Designing a nanobody against a PaaI family thioesterase

The target is a PaaI family thioesterase from Eubacteriales: MKLVTEEDFRAYAKSNPFMEYNHISIVSVSPDHCVVKVELAPESKNRNGYAHGGLLYAMADCVAGIVSRTDGADYVTQSAHMNFLHNVQSGTLYAAAETVRRGHKLAIFHVTVTDEKGDLLIDGVVDMFRITP

The starting nanobody, numbered sequentially rather than by an antibody scheme, is: QVQLQESGGGLVQAGGSLRLSCAASERLSRIMLMGWFRQAPGREREFLAQINLIEGKKYYAESVKDRTTISRDNAKNTVYLEMNNLNADDTGIYFCAALRLVVRATSEEYYYWGQGTQVTVSS

The two are predicted to dock like this:
């Protein structure tokens, strides 16, 4: 199914079991733009009460995946690198992606996860591989 | 790189109001936070107000919250500061600042600053 409108992307995210399970929702989406959020819940946290590193990674991967598909093609994650710089115990987190380059097969994105105050939790790069002709 | 341009400063009489504009060179949808600060001569830069552009939440310094409003106009890529009931302590240079949605930890600057606009309150 080709994702074209904001409604298409919101329906895609809502039907995504992993995003639903982890409370990852779309705040905004448009060509080469996406913001997702998580409102931290007890199940979002590691044993020390901080946001789980896997959840932070999942937010970054999801937002890059969504942004990559705004060109009408489909993608899978080829590789990713994340620096985990800061963490929090509560509140809302935001993830966003910025296109670095769209090649024929590879699209490269800078990704950021921040808290409501703008403190940077993740600085990363995600390489998305185009799987549609 | 976000370029910010403040306008609307100048001479204002005590008891009056100011309305400052901060125009961004980028769409507001690419910016996470925009805010206003001021600096009087010989003093530290003071936070006044900011808006989280993702979901519109506004924050105000306690000292000015009763007479200050921050607002946005997405079509003009502009954020505004309105402050009423001005007094001499409000004299200073007013700066706009912005934090982009996507930043790099290795960047020399996370926040972008305007050049500032002078506000002078006369009695």
């Amino acid at each position: 199914m080709k994702l074209v409108t904001e409604e298409d992307f919101r329906a895609y995210a809502k039907s995504n079991p992993f995003m639903e399970y982890n409370h990852i929702s779309i705040v905004s989406v448009s060509p080469d733009h996406c913001v997702v959020k998580v409102e931290l819940a007890p199940e979002s946290k590691n044993r020390n009460g901080y946001a789980h590193g896997g959840l932070l990674y999942a937010m970054a991967d999801c937002v890059a995946g969504i942004v990559s598909r705004t060109d009408g093609a489909d993608y899978v994650t080829q590789s990713a690198h994340m620096n985990f710089l800061h963490n929090v115990q509560s509140g809302t987190l935001y993830a966003a992606a910025e296109t670095v380059r769209r090649g024929h097969k590879l699209a490269i994105f800078h990704v950021t996860v921040t808290d409501e105050k703008g403190d940077l939790l993740i600085d990363g790069v995600v390489d998305m591989f185009r799987i549609t002709p | 790189q976000v370029q910010l341009q403040e306008s609307g400063g100048g001479l204002v009489q005590a008891g009056g109001s100011l309305r400052l504009s901060c125009a961004a060179s980028e769409r507001l949808s690419r910016i996470m936070l925009m805010g206003w600060f001021r600096q009087a001569p010989g003093r530290e830069r003071e936070f006044l107000a900011q808006i989280n552009l993702i979901e519109g939440k506004k924050y105000y310094a306690e000292s000015v919250k009763d007479r200050t409003t921050i607002s946005r106009d997405n079509a003009k890529n502009t954020v505004y500061l309105e402050m009423n009931n001005l007094n001499a302590d409000d004299t200073g240079i007013y700066f706009c600042a912005a934090l982009r949605l996507v930043v790099r930890a290795t960047s020399e600057e996370y926040y972008y600053w305007g050049q500032g606009t002078q506000v002078t309150v006369s009695s």

All structures and binding effects described here are computed predictions, and none has been measured.

Our first reference is the starting nanobody. Changing its methionine 32 to leucine and alanine 105 to serine seems to hurt predicted binding. In CDR1, Met32 lies against target Thr114, Glu116 and Gly118, whereas the branched leucine meets only target Tyr94. Ser105 adds a hydrogen bond to target Asp123, so the lost packing is the likelier cause.

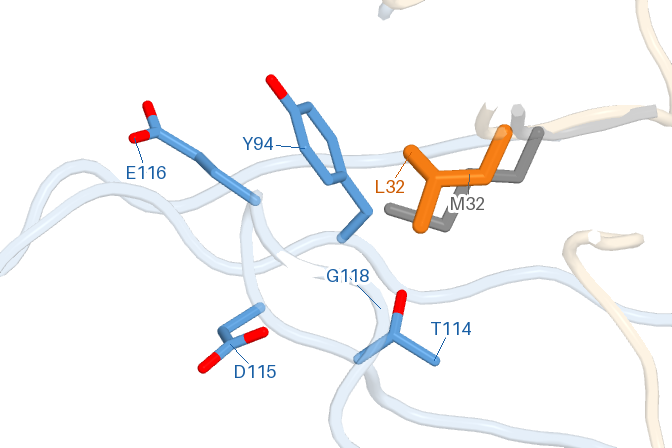
Methionine 32 to leucine near target Tyr94, Thr114, Glu116 and Gly118, with the old side chain gray, the new one orange and target residues blue. Throughout, dashed lines are the polar contacts of just the one model drawn; the text counts only contacts that most of the models share.

Mutating leucine 33 to methionine and glutamate 55 to lysine appears highly detrimental to predicted binding. No reliable pose emerges. In the reference, Leu33 only grazes the target, but Glu55 in CDR2 forms a salt bridge with target Lys37 and a hydrogen bond with target Tyr94. Reversing its charge probably turns attraction into repulsion.

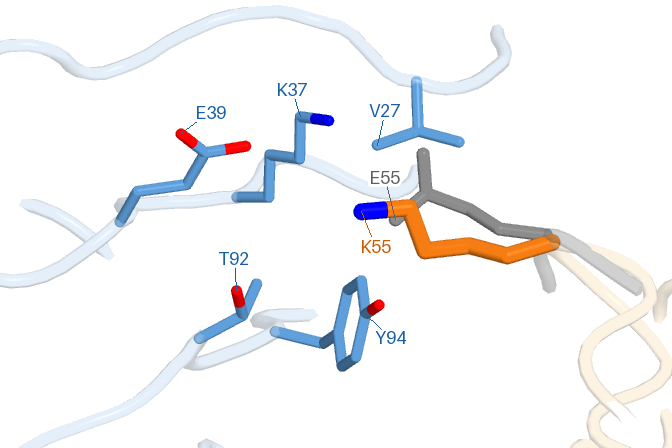
Glutamate 55 to lysine, overlaid on the reference pose, near target Lys37 and Tyr94.

The mutant with arginine 30 to serine, glutamate 55 to aspartate and lysine 57 to glycine is predicted to bind far worse than the reference. Aspartate keeps the charge but is one carbon shorter, and it loses the link to target Lys37, suggesting that reach matters too. Ser30 also gives up a hydrogen bond to the backbone of target Asp32.

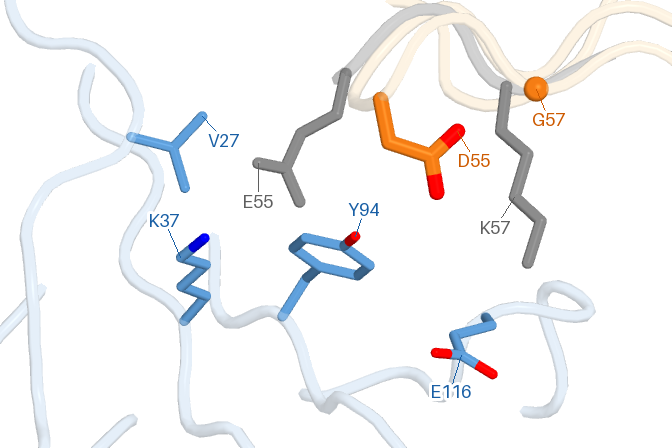
Glutamate 55 to aspartate and lysine 57 to glycine near target Lys37, Tyr94 and Glu116.

Introducing leucine 33 to phenylalanine, arginine 100 to glycine and valine 103 to proline is expected to lower binding. Phe33 gains packing against target Lys117 and Gly118, but CDR3 loses two polar links. Glycine cannot replace the salt bridge to target Glu98, and proline, which has no backbone NH, drops the backbone hydrogen bond to target Thr112.

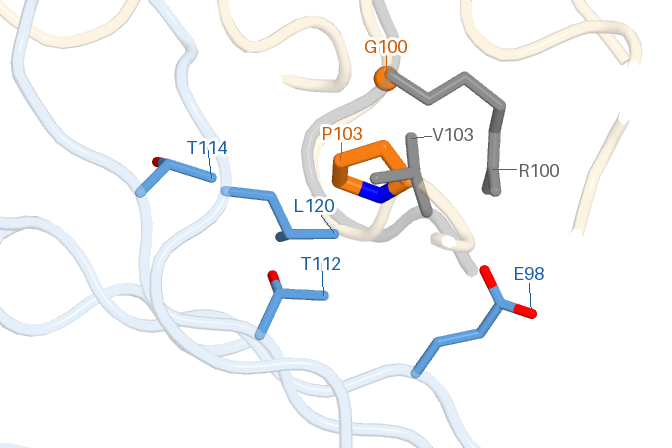
Valine 103 to proline and arginine 100 to glycine near target Glu98 and Thr112.

The mutant carrying glutamate 55 to serine, valine 102 to isoleucine and tyrosine 110 to tryptophan shows poorer predicted binding. The larger Ile102 adds contact with target Thr112, and Trp110 settles against target Leu120. These gains apparently fail to offset the loss of the bonds from Glu55 to target Lys37 and Tyr94.

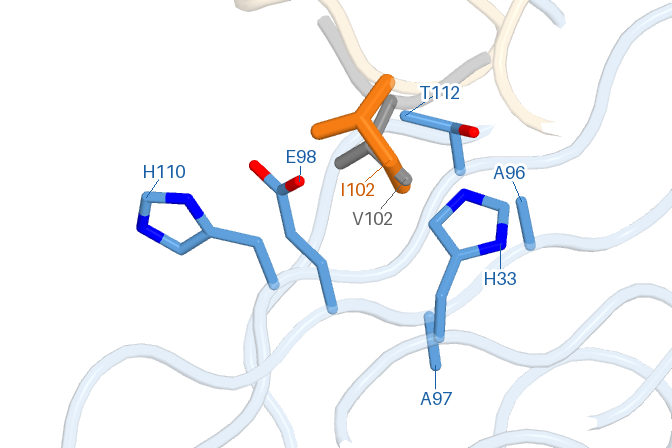
Valine 102 to isoleucine near target Ala96, Glu98, His110 and Thr112.

Changing isoleucine 54 to threonine, arginine 100 to tyrosine and leucine 101 to phenylalanine seems to hurt predicted binding badly. Thr54 and Phe101 both touch more of the target's strands than their predecessors. However, Tyr100 abandons target Glu98, and the binder's Arg104 loses its hydrogen bond to target His110. Extra packing again looks a poor exchange for polar pairing.

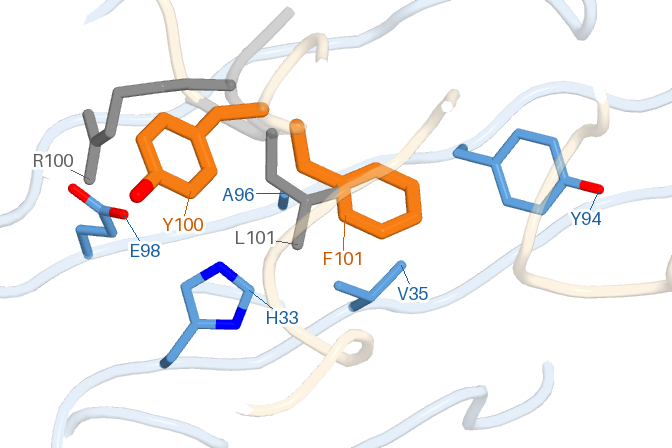
Leucine 101 to phenylalanine and arginine 100 to tyrosine near target Val35, Tyr94, Ala96 and Glu98.

Mutating methionine 32 to phenylalanine, leucine 33 to phenylalanine and valine 103 to arginine appears beneficial to predicted binding. Phe32 keeps methionine's contacts with target Thr114 and Gly118 and trades target Glu116 for Tyr94, plausibly because a broad ring can span strand and loop. Phe33 rests on target Lys117. Arg103 gives up valine's contacts with target Thr112 and Leu120 but hydrogen bonds to the backbone of target Gly118. We cannot divide the credit, and all three pass into the new reference.

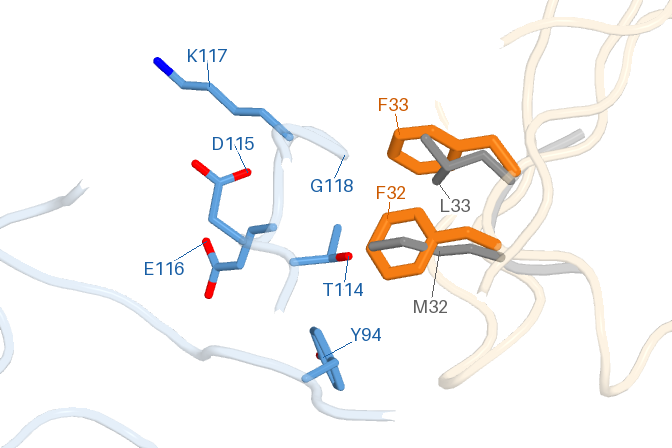
Methionine 32 and leucine 33 to phenylalanine near target Tyr94, Thr114, Lys117 and Gly118.

The mutant with arginine 100 to phenylalanine, leucine 101 to arginine and arginine 104 to lysine is predicted to bind far worse than this reference. Its pose is uncertain, so we reason from the old contacts. The mutations alter the salt bridge partners of target Glu98 and Asp123, and put a charge where leucine covered the nonpolar target Ala96.

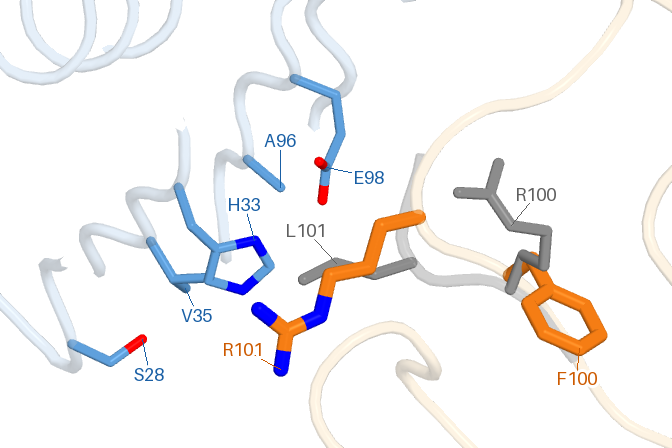
Leucine 101 to arginine and arginine 100 to phenylalanine near target Val35, Ala96 and Glu98.

Introducing phenylalanine 32 to leucine, arginine 103 to aspartate and tyrosine 110 to tryptophan is expected to lower binding sharply. Leu32 again reaches only target Tyr94, and Asp103 cannot donate arginine's hydrogen bond to target Gly118. The unchanged Arg104 also lets go of target His110 and Asp123, perhaps because the new negative charge beside it disturbs CDR3.

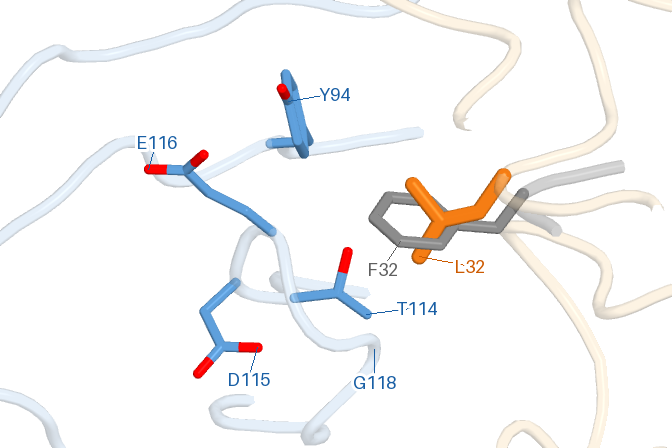
Phenylalanine 32 to leucine near target Tyr94, Thr114 and Gly118.

The mutant carrying arginine 30 to glutamate and arginine 104 to lysine shows much poorer predicted binding. It has no dependable pose. Lysine keeps the charge but lacks the flat guanidinium group that may let Arg104 engage target His110 and Asp123 together. Glu30 could also be repelled by target Asp32 and Glu98, which Arg30 brushes.

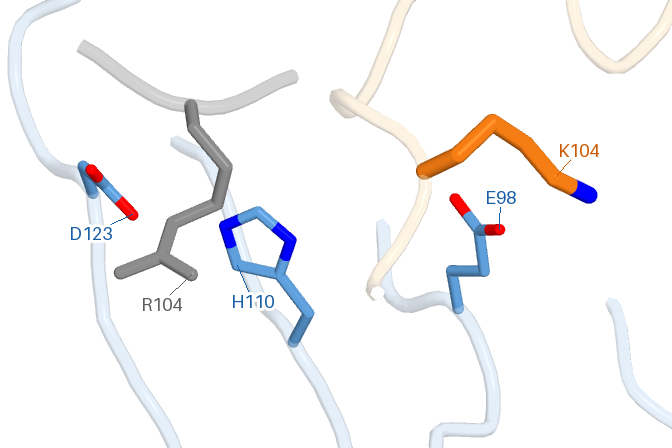
Arginine 104 to lysine, overlaid on the reference pose, near target Glu98, His110 and Asp123.

Changing phenylalanine 33 to isoleucine, arginine 103 to leucine and arginine 104 to tyrosine seems to hurt predicted binding severely. The model cannot place this mutant with confidence. Leucine's side chain cannot hydrogen bond to target Gly118, and tyrosine cannot form a salt bridge with target Asp123, so these losses may be responsible.

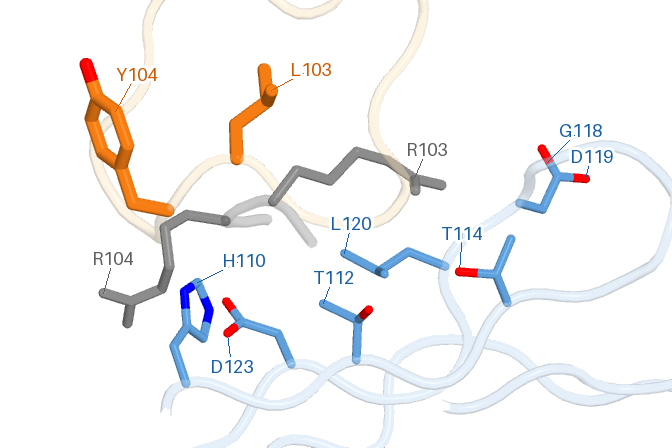
Arginine 103 to leucine and arginine 104 to tyrosine, overlaid on the reference pose, near target His110, Gly118 and Asp123.

Mutating leucine 101 to valine, valine 102 to isoleucine and arginine 103 to proline appears strongly detrimental to predicted binding. Again no pose is trustworthy. In the reference this stretch lies across target Ala96, Ala97, Glu98 and His110, with a backbone hydrogen bond from Leu101 to target Thr112. Two beta-branched residues followed by proline may not fit that path.

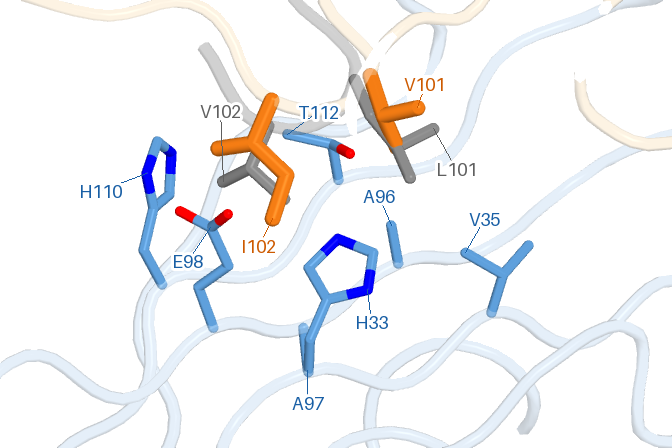
Valine 102 to isoleucine and leucine 101 to valine near target Ala96, Glu98, His110 and Thr112.

The mutant with asparagine 52 to glutamine and alanine 105 to serine is predicted to bind better than the reference. Asn52 has no lasting target contact, while the longer glutamine hydrogen bonds to target Tyr94. Ser105 keeps alanine's backbone bond to target Asp123 and adds one through its hydroxyl. Either new bond could help, and both mutations join the reference.

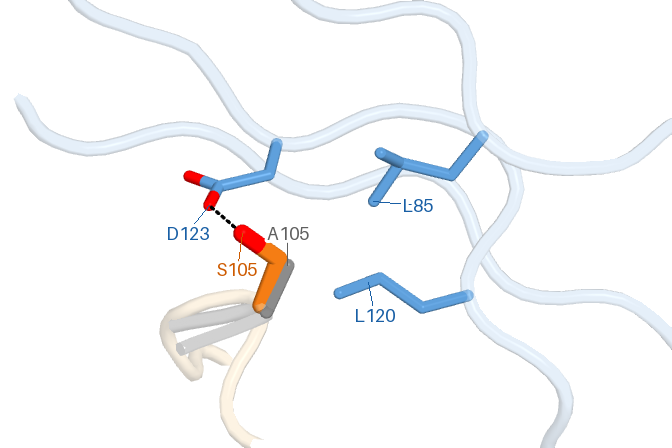
Alanine 105 to serine near target Leu85, Leu120 and Asp123.

Introducing glycine 56 to aspartate, serine 107 to glycine and tyrosine 110 to proline is expected to raise binding. None of these positions holds a steady target contact before or after. Elsewhere in the binder, Lys57 gains a hydrogen bond to target Tyr94, while Arg103 loses one to target Thr114 and Ser105 leaves target Leu85. The contacts do not clearly explain the gain, but this mutant becomes the reference.

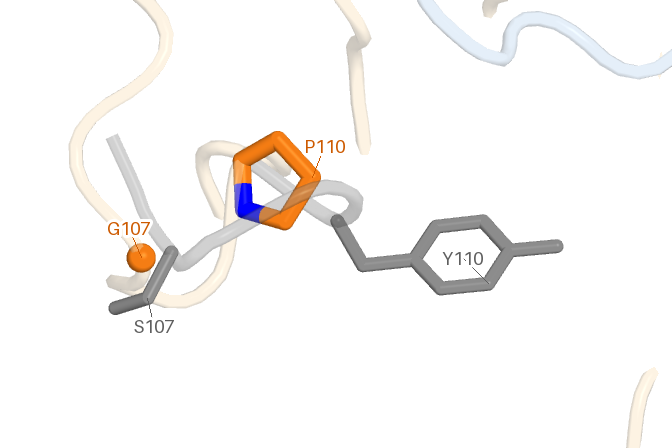
Tyrosine 110 to proline and serine 107 to glycine, with the previous binder overlaid on the mutant's pose and no target residue close enough to draw.

The mutant carrying arginine 100 to lysine and leucine 101 to proline shows far poorer predicted binding. Lys100 fails to keep the salt bridge to target Glu98, and Pro101 loses both the packing on target Ala96 and the backbone bond to target Thr112. The pose shifts, pulling the binder's Ile54 off target Val27 and Val35.

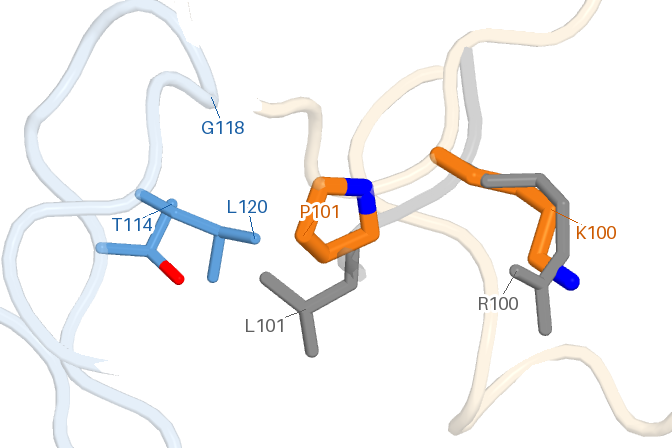
Leucine 101 to proline and arginine 100 to lysine, with the reference overlaid on the mutant's pose, near target Thr114, Gly118 and Leu120.

The best design is therefore the standing reference, with Phe32, Phe33, Gln52, Asp56, Arg103, Ser105, Gly107 and Pro110. It has a confidently modelled interface and is predicted to bind far better than the starting nanobody.

Its sequence is: QVQLQESGGGLVQAGGSLRLSCAASERLSRIFFMGWFRQAPGREREFLAQIQLIEDKKYYAESVKDRTTISRDNAKNTVYLEMNNLNADDTGIYFCAALRLVRRSTGEEPYYWGQGTQVTVSS

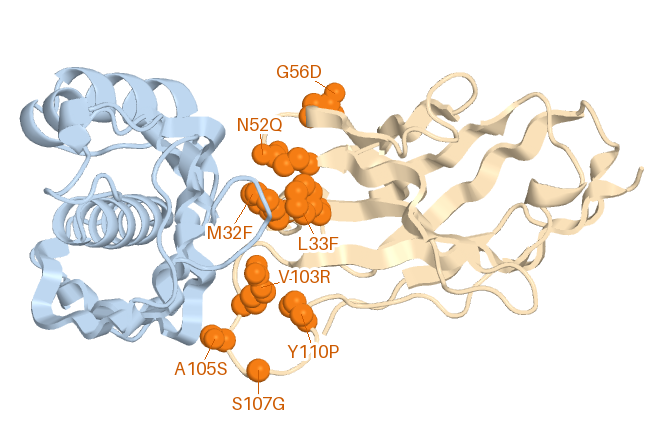
The final complex, with the target pale blue, the binder pale orange and side chains that differ from the start as orange spheres.

Since every mutant combines mutations, the lessons for single positions remain inferences. In CDR1, the predictions favor aromatic rings at 32 and 33, covering target Tyr94, Thr114, Lys117 and Gly118. In CDR2, they favor a full-length acid, Glu55, opposite target Lys37, with Ile54 on target Val27 and Val35, and Gln52 and Lys57 hydrogen bonding to target Tyr94.

In CDR3, they favor Arg100 paired with target Glu98, nonpolar Leu101 and Val102 over target Ala96, Arg103 reaching the backbone of target Gly118, and a small hydroxyl side chain at 105 for target Asp123. Arg104 also appears worth keeping, although in the final model it only packs against target His110. The predictions disfavor leucine at 32, shortening or reversing the acid at 55, proline at 101 or 103, and replacing Arg100 or Arg104, even with lysine.